Designing a minibinder against a DUF3830 family protein

The target is a DUF3830 family protein from Pseudomonadota.

Target sequence: MPSSEILIFDAPSVGKSFRAKLLAQDNPDVVEQVLAQLPLQSVLGHVVISGEAIWMPTRIVHLGRSNMVQRHPGAVYLYAPGQTICLTYGKITESANVNKFAEVFEEDLPILQELGEIVYEHTVALPRRTVIEINVRRA

Starting binder sequence: QTLRELTREFTDLYLEDPKNFSDQLKEAIVAAKQYMRSGDEKDMEKLEKLLEKHIKAMKEVLAAQ

A model of the two together, with the target as the first chain:
Amino acid sequence: MPSSEILIFDAPSVGKSFRAKLLAQDNPDVVEQVLAQLPLQSVLGHVVISGEAIWMPTRIVHLGRSNMVQRHPGAVYLYAPGQTICLTYGKITESANVNKFAEVFEEDLPILQELGEIVYEHTVALPRRTVIEINVRRA
Amino acid sequence: QTLRELTREFTDLYLEDPKNFSDQLKEAIVAAKQYMRSGDEKDMEKLEKLLEKHIKAMKEVLAAQ
């Protein structure tokens, strides 16, 4: 697979790194805007009650609805109202479609799941202790 | 029972019959937002107690079906 179609998500402070395939054919507009922002440095948060998802703030402004699909483990999507890139790694209580632009490789899903547990522990559970940095780059 | 365990159990029960439990989810979201704004242990405890209440109620509803 050409490296130009692969994102690397790297959280070095907790030793987690995983890959996602960009969906350039399904969502060319969001993919283009994401690529224009790379390399991206951000921080990770976790939803509290909505399910198993993490998010990172971005500076992406995109109001279109390019590839609106239901969430599933491994989905990477843009949440425009929050200007966030979000990753789902398990069950979600929300049924709304999301603007998906990438897919985490199946073999990397356990790494994302482990990262999600860590982000929850550090950002939702008390005491709140550390910011977890995330870097996103093109492979 | 930790907040993590409560949210997972709540999610599992909610997903059994989402239409029937929409009010419980709305209440949980409000309490979760309050806890995240404050970071206060008391708000975390309120959220945990609310989830325990809803879990018990949802189990009773599902058992009656």
């Amino acid at each position: 697979m050409p490296s130009s179609e692969i994102l690397i998500f790297d959280a070095p402070s907790v030793g987690k790194s995983f890959r996602a395939k960009l969906l350039a054919q399904d969502n060319p507009d969001v993919v283009e805007q994401v690529l224009a922002q790379l390399p991206l440095q951000s921080v990770l948060g976790h939803v509290v009650i909505s399910g198993e998802a993490i998010w990172m703030p971005t500076r992406i402004v995109h109001l279109g609805r390019s590839n609106m699909v239901q969430r599933h483990p491994g989905a990477v999507y843009l949440y425009a109202p929050g200007q966030t890139i979000c990753l789902t790694y398990g069950k979600i209580t929300e049924s709304a479609n999301v603007n998906k632009f990438a897919e985490v490789f199946e073999e990397d899903l356990p790494i994302l799941q482990e990262l999600g547990e860590i982000v929850y522990e550090h950002t939702v559970a008390l005491p709140r202790r550390t910011v977890i940095e995330i870097n996103v780059r093109r492979a | 029972q930790t907040l993590r365990e409560l949210t997972r159990e709540f999610t599992d029960l909610y997903l059994e019959d989402p239409k029937n439990f929409s009010d419980q989810l709305k209440e949980a979201i409000v309490a979760a937002k309050q806890y995240m704004r404050s970071g206060d242990e008391k708000d975390m405890e309120k959220l945990e107690k609310l989830l325990e209440k809803h879990i018990k109620a949802m189990k009773e509803v599902l058992a009656a079906q």

Every structure here, and every gain, loss or lack of change in binding, is a computed estimate rather than a measurement.

1. G39A, in a loop of the binder, is predicted to be neutral. Gly39 only grazes the target's Leu126, and alanine makes a similarly faint contact with the target's Arg129. The position seems too peripheral for an added methyl group to matter. The starting design remains the parent sequence, the best so far and the basis for the next variant.

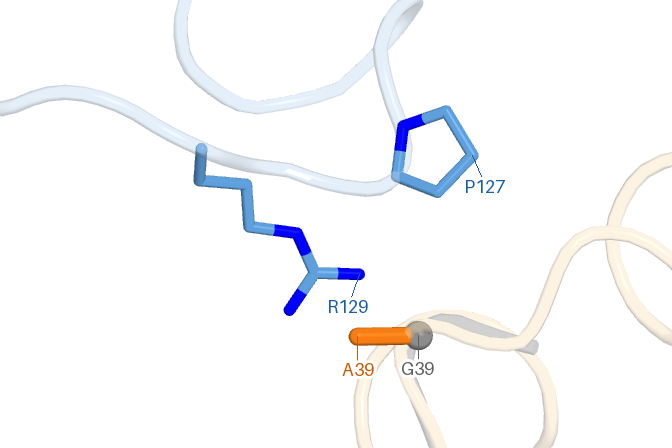
G39A beside target Pro127 and Arg129, with the old side chain in gray, the new one in orange and target residues in blue. Throughout, dashed lines are the polar contacts of just the one model drawn; the text goes by what most predictions agree on, which may be fewer bonds.

2. With L3H, in the binder's first helix, computed binding goes down sharply. Leu3 lies just within reach of the target's Tyr120 and Val124, and with histidine there the binder cannot be placed reliably. Such light contact hardly explains the loss, although leucine may help stabilize the helix or shelter this nonpolar patch.

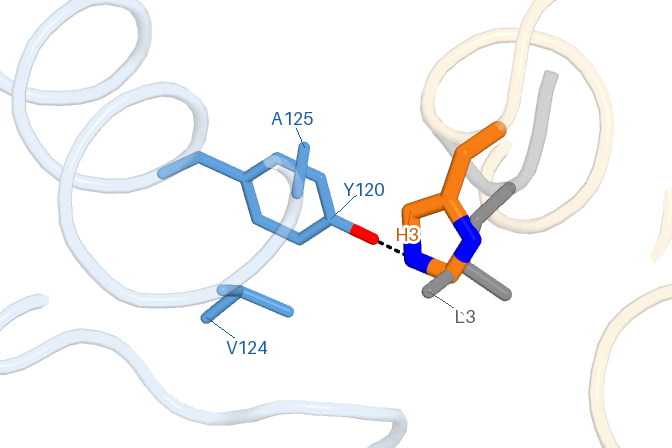
L3H with target Tyr120, Val124 and Ala125.

3. L3Q puts glutamine at the same position and is predicted to be strongly deleterious. Again no dependable binding arrangement emerges. Glutamine is flexible and comfortable in helices, so the two replacements together suggest that leucine's hydrophobic character is what counts. Leu3 stays.

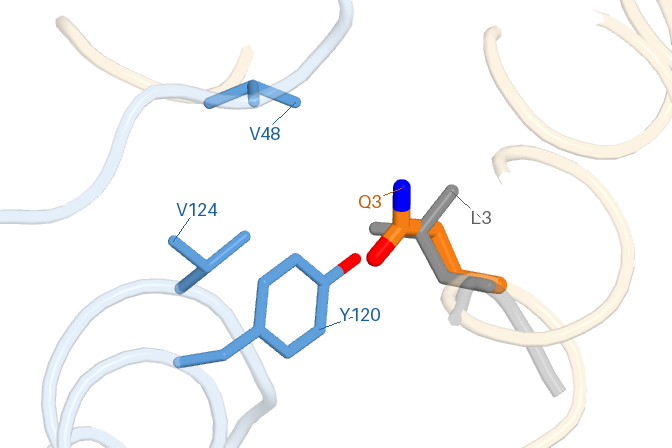
L3Q laid onto the parent's pose, near target Val48, Tyr120 and Val124.

4. F10N, further along the first helix, sends computed binding far down. Phe10 only brushes the target's Ile49, yet the asparagine variant has no well-defined position on the target. The ring may support the binder's own helical packing, a job a small polar side chain would do poorly.

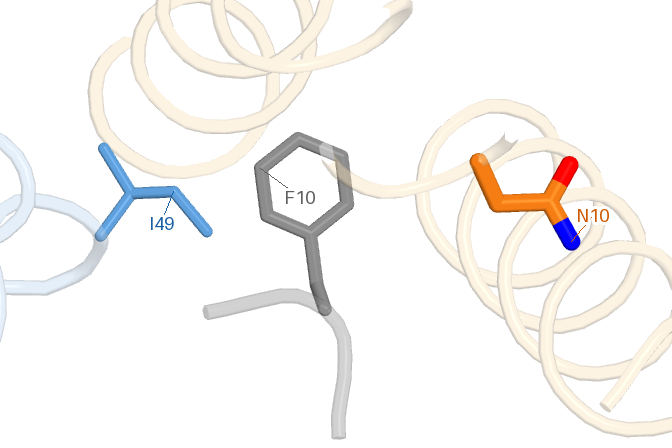
F10N overlaid on the parent's pose, next to target Ile49.

5. T7Q, also in the first helix, is predicted to be beneficial. Threonine and glutamine both rest against the target's Ile49, so the contacts do not explain the gain. One possibility is that glutamine suits a helix better than threonine, which branches at its beta carbon, close to the backbone. Gln7 enters the parent sequence.

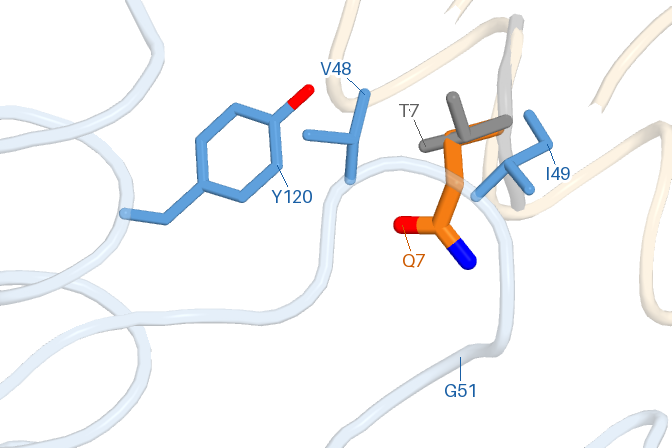
T7Q among target Val48, Ile49, Gly51 and Tyr120.

6. When L3Q is combined with L25Y in the second helix, computed binding goes down steeply. In the parent, Leu25 leans on the target's Thr93 and Leu3 skims its Tyr120 and Val124, whereas the variant's placement is uncertain. L3Q had this effect alone, so little can be learned about tyrosine at position 25. Neither replacement is kept.

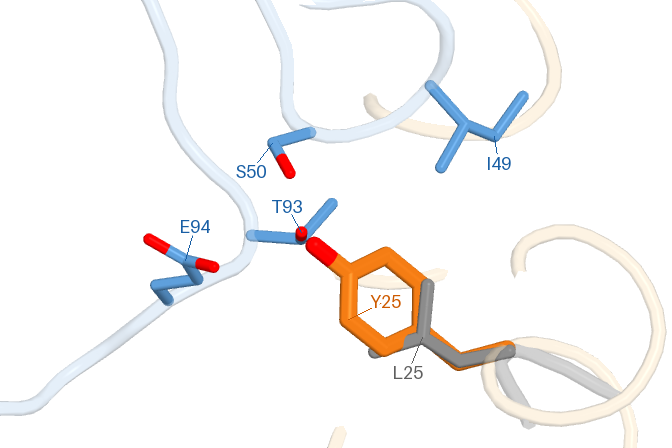
L25Y superimposed on the parent's pose, with target Ile49, Ser50, Thr93 and Glu94.

7. T11E in the first helix, together with G39Q in the loop, is predicted to be highly deleterious. Thr11 sits against the target's Lys91 and Thr93. Glutamate keeps the Thr93 contact, meets target Ile49 and hydrogen-bonds to the backbone of target Gly51, while Gln39 reaches target Arg128. The binder's Arg8 and Leu15 gain contacts too. The cost of partly burying a charge at position 11 might outweigh these additions, but the two replacements cannot be separated here, and both are dropped.

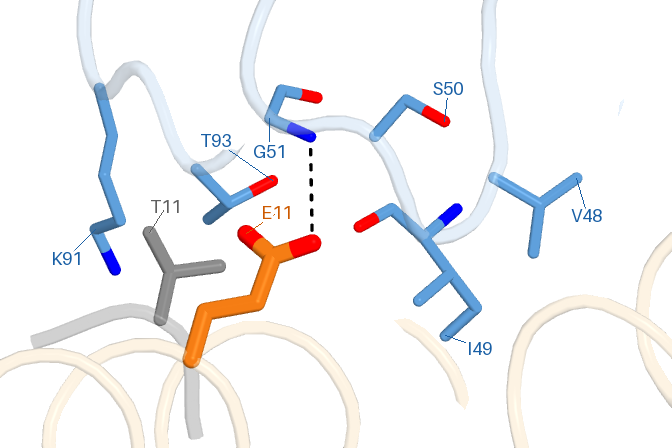
T11E with target Ile49, Gly51, Lys91 and Thr93.

8. Pairing Q7T with T11I, both in the first helix, takes computed binding down a long way. The parent sets Gln7 against target Ile49 and Thr11 against target Lys91 and Thr93, but the variant gives no trustworthy complex to compare. Q7T undoes an earlier gain, and T11I trades a hydroxyl for nonpolar bulk. Since the starting design docks with Thr7, isoleucine probably contributes, though it is not tested alone.

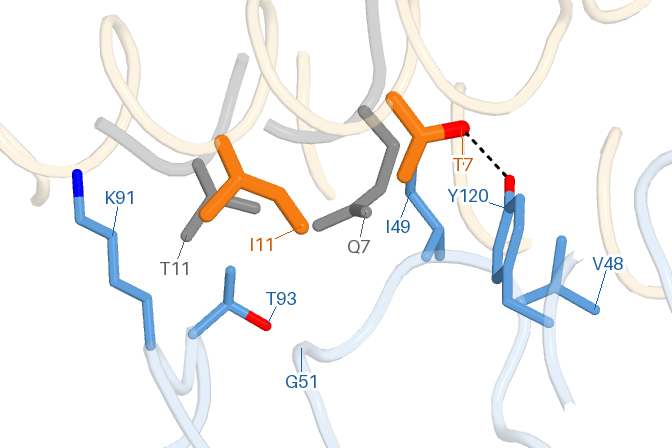
Q7T and T11I with target Val48, Ile49, Lys91, Thr93 and Tyr120.

9. On its own, T11Y is predicted to be strongly deleterious. Tyrosine hydrogen-bonds to the target backbone at Val48 and Gly51 and lies against the target's Ile49, Gly51 and Thr93. Meanwhile the binder's Gln7 moves from target Ile49 to target Tyr120. The ring may be forcing its neighbours to rearrange at a site better fitted to a small residue. Thr11 is retained.

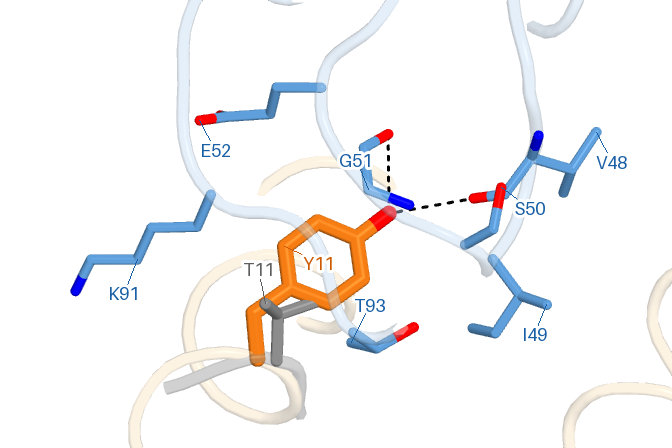
Y at the binder's position 11 (T11Y), with target Val48, Ile49, Gly51 and Thr93.

10. Computed binding goes down heavily with Q7W. Where glutamine lies alongside the target's Ile49, tryptophan leaves the binding geometry unresolved. Its rigid double ring is probably too large for the space between the first helix and this target loop.

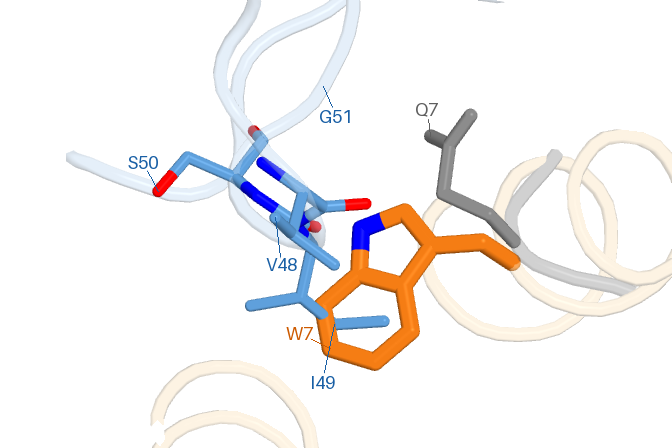
Q7W laid onto the parent's pose, beside target Val48, Ile49, Ser50 and Gly51.

11. The first-helix replacement R8Y is predicted to be very deleterious. Arg8 forms salt bridges with the target's Glu52 and Glu117. Tyrosine still touches and hydrogen-bonds to Glu52, but it has no charge to pair with either, and the binder's Arg4 also loses its bridge to Glu52. New packing of binder Phe10 and Ile29 against target Ile49 does not compensate, which suggests that this acidic patch needs a positive partner.

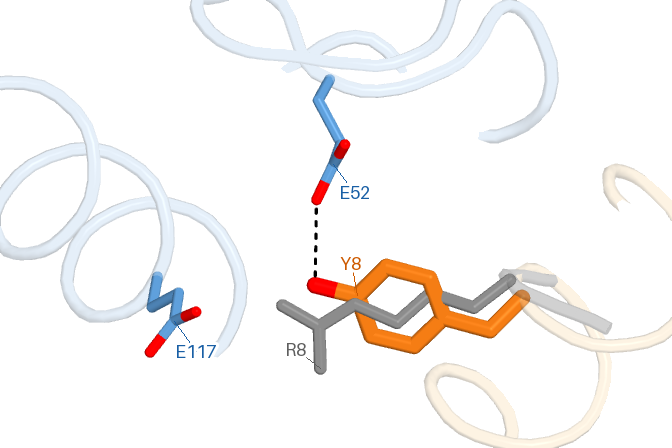
R8Y with target Glu52 and Glu117.

12. With A32I in the second helix and G39A in the loop, computed binding goes far down. Ala32 nestles against the target's Val48 and Ile49, and the variant finds no convincing fit. G39A was neutral in an earlier parent, so suspicion falls on isoleucine, whose branching near the backbone may crowd this close approach. The parent sequence is unchanged.

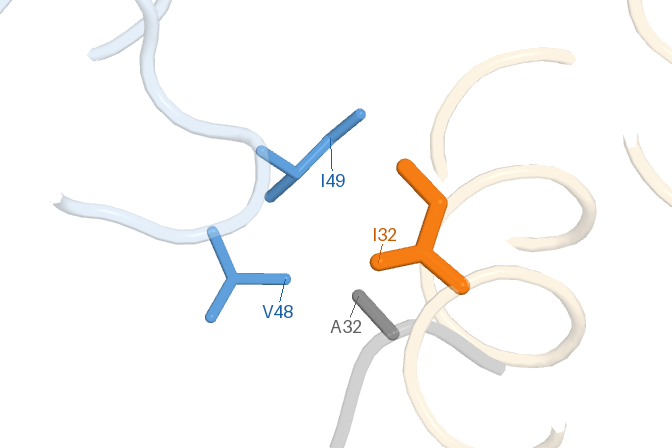
A32I facing target Val48 and Ile49.

13. With I29K and A32E, both in the second helix, computed binding goes up. Ile29 scarcely reaches the target's Ile49, whereas lysine lies against it and forms a salt bridge with target Glu94. Glu32 preserves alanine's packing against target Val48 and Ile49 and adds a hydrogen bond to the Val48 backbone. Both new side chains have slender stems that can cover nonpolar surface while their tips find polar partners. That may outweigh two losses elsewhere, binder Arg4's bridge to target Glu52 and binder Gln7's contact with target Ile49. The pair shares the credit and joins the parent sequence.

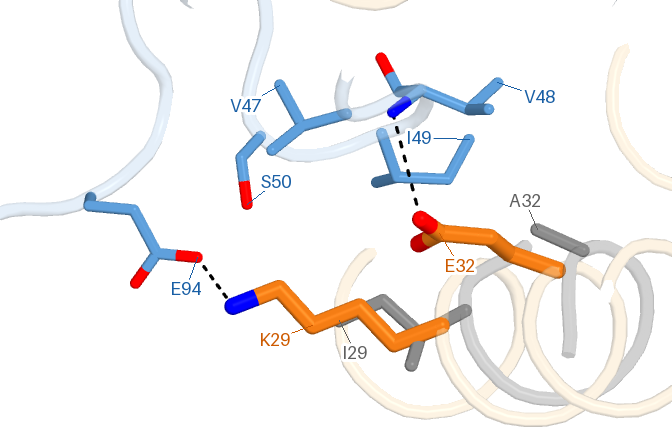
I29K and A32E with target Val48, Ile49 and Glu94.

14. R4V in the first helix plus Y35F in the second is predicted to be severely deleterious. Valine keeps Arg4's contacts with the target's Tyr120 but gives up the hydrogen bond to its Tyr89 and the salt bridge to its Glu117. Phenylalanine still covers target Leu126 but lacks the hydroxyl that bonds to the backbone of target Val124. New hydrogen bonds from the binder's backbone to target Arg128 do not rescue the variant. Either loss of polar contacts could be responsible, and neither replacement is adopted.

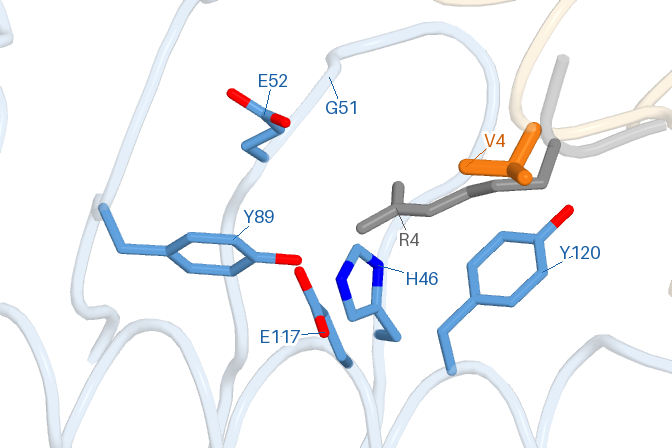
R4V among target Glu52, Tyr89, Glu117 and Tyr120.

15. Y35H alone brings computed binding down sharply. Like tyrosine, histidine hydrogen-bonds to the backbone of target Val124 and rests on target Leu126, and its own backbone now bonds to target Arg128. The contacts do not account for the drop. Perhaps the shorter, more polar ring makes them with poorer geometry. Tyr35 stays.

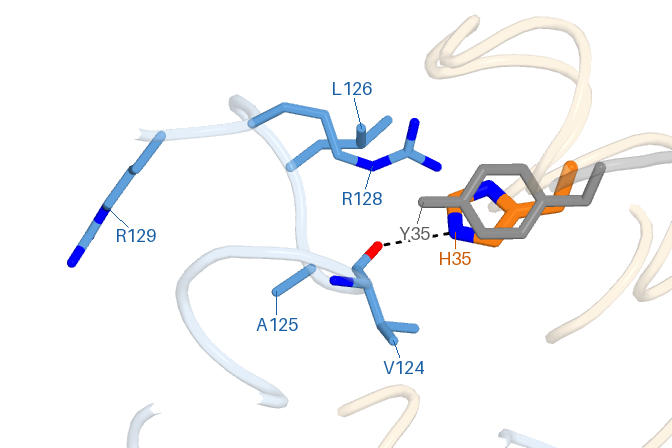
Y35H near target Val124, Leu126 and Arg128.

16. L25K, in the second helix, is predicted to be beneficial. Leucine simply rests on the target's Thr93, while lysine hydrogen-bonds to that residue's backbone and forms a salt bridge with target Glu94. The binder's Glu41 also picks up contact with target Leu126. A positive amine appears to suit this polar, acidic stretch of loop better than a hydrocarbon does. Lys25 is carried into the parent sequence.

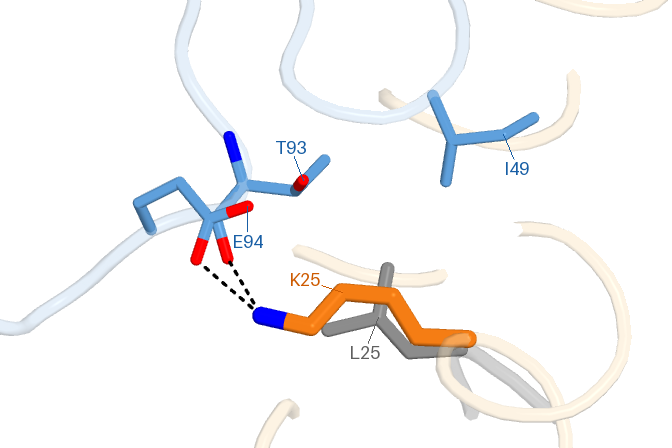
L25K with target Ile49, Thr93 and Glu94.

17. D12E, in the first helix, leaves computed binding about where it was. Both acids form a salt bridge with the target's Lys91, and the longer glutamate adds some packing against it. The charge pairing seems to matter more than the reach, and the parent sequence keeps Asp12.

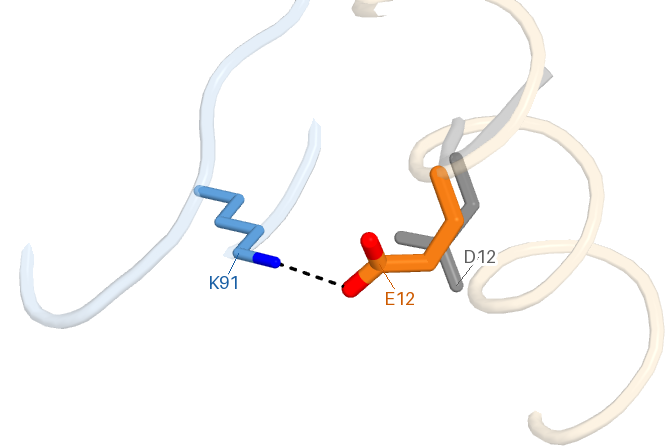
D12E next to target Lys91.

The best design overall is variant 16, which carries T7Q, L25K, I29K and A32E. Its computed binding is far above that of the starting design, and its interface is predicted with confidence.

Final binder sequence: QTLRELQREFTDLYLEDPKNFSDQKKEAKVAEKQYMRSGDEKDMEKLEKLLEKHIKAMKEVLAAQ

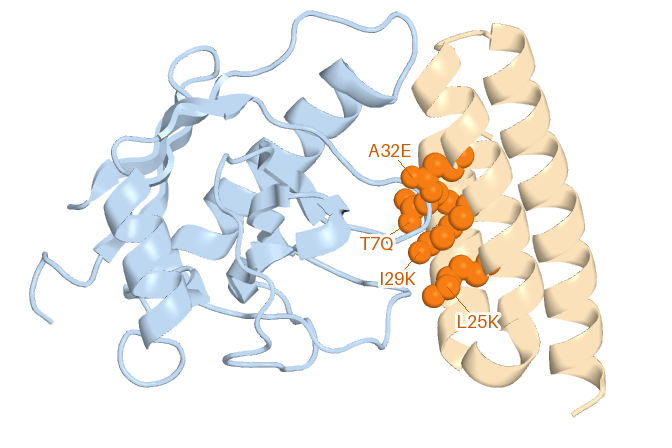
The whole final complex, with the target in pale blue, the binder in pale orange and the side chains that differ from the start as orange spheres.

The predictions favor a binder that covers the target's nonpolar Val48 and Ile49 and matches the charges around them. On the first helix, that means arginines at positions 4 and 8 facing the target's Glu52 and Glu117 patch, and either acid at 12 for target Lys91. Glutamine is preferred at 7 and the compact threonine at 11, while binder Tyr14 and Leu15 supply packing against target Thr93 and Lys91.

On the second helix, the favored combination is lysines at 25 and 29 for target Glu94, with a glutamate at 32 that both covers target Val48 and Ile49 and bonds to their backbone. Tyrosine at 35 suits target Val124 and Leu126. The binder's Ala28, Met36, Glu41, Met44 and Leu51 complete the modelled packing, though no variant tests them.

The predictions argue against polar replacements for the binder's Leu3 and Phe10, however lightly they touch the target. They also disfavor large rings at 7 and 11, loss of the positive charge at 8, histidine at 35 and probably beta-branched bulk at 32. Extra contacts alone are a poor guide, since several variants gain them while computed binding falls.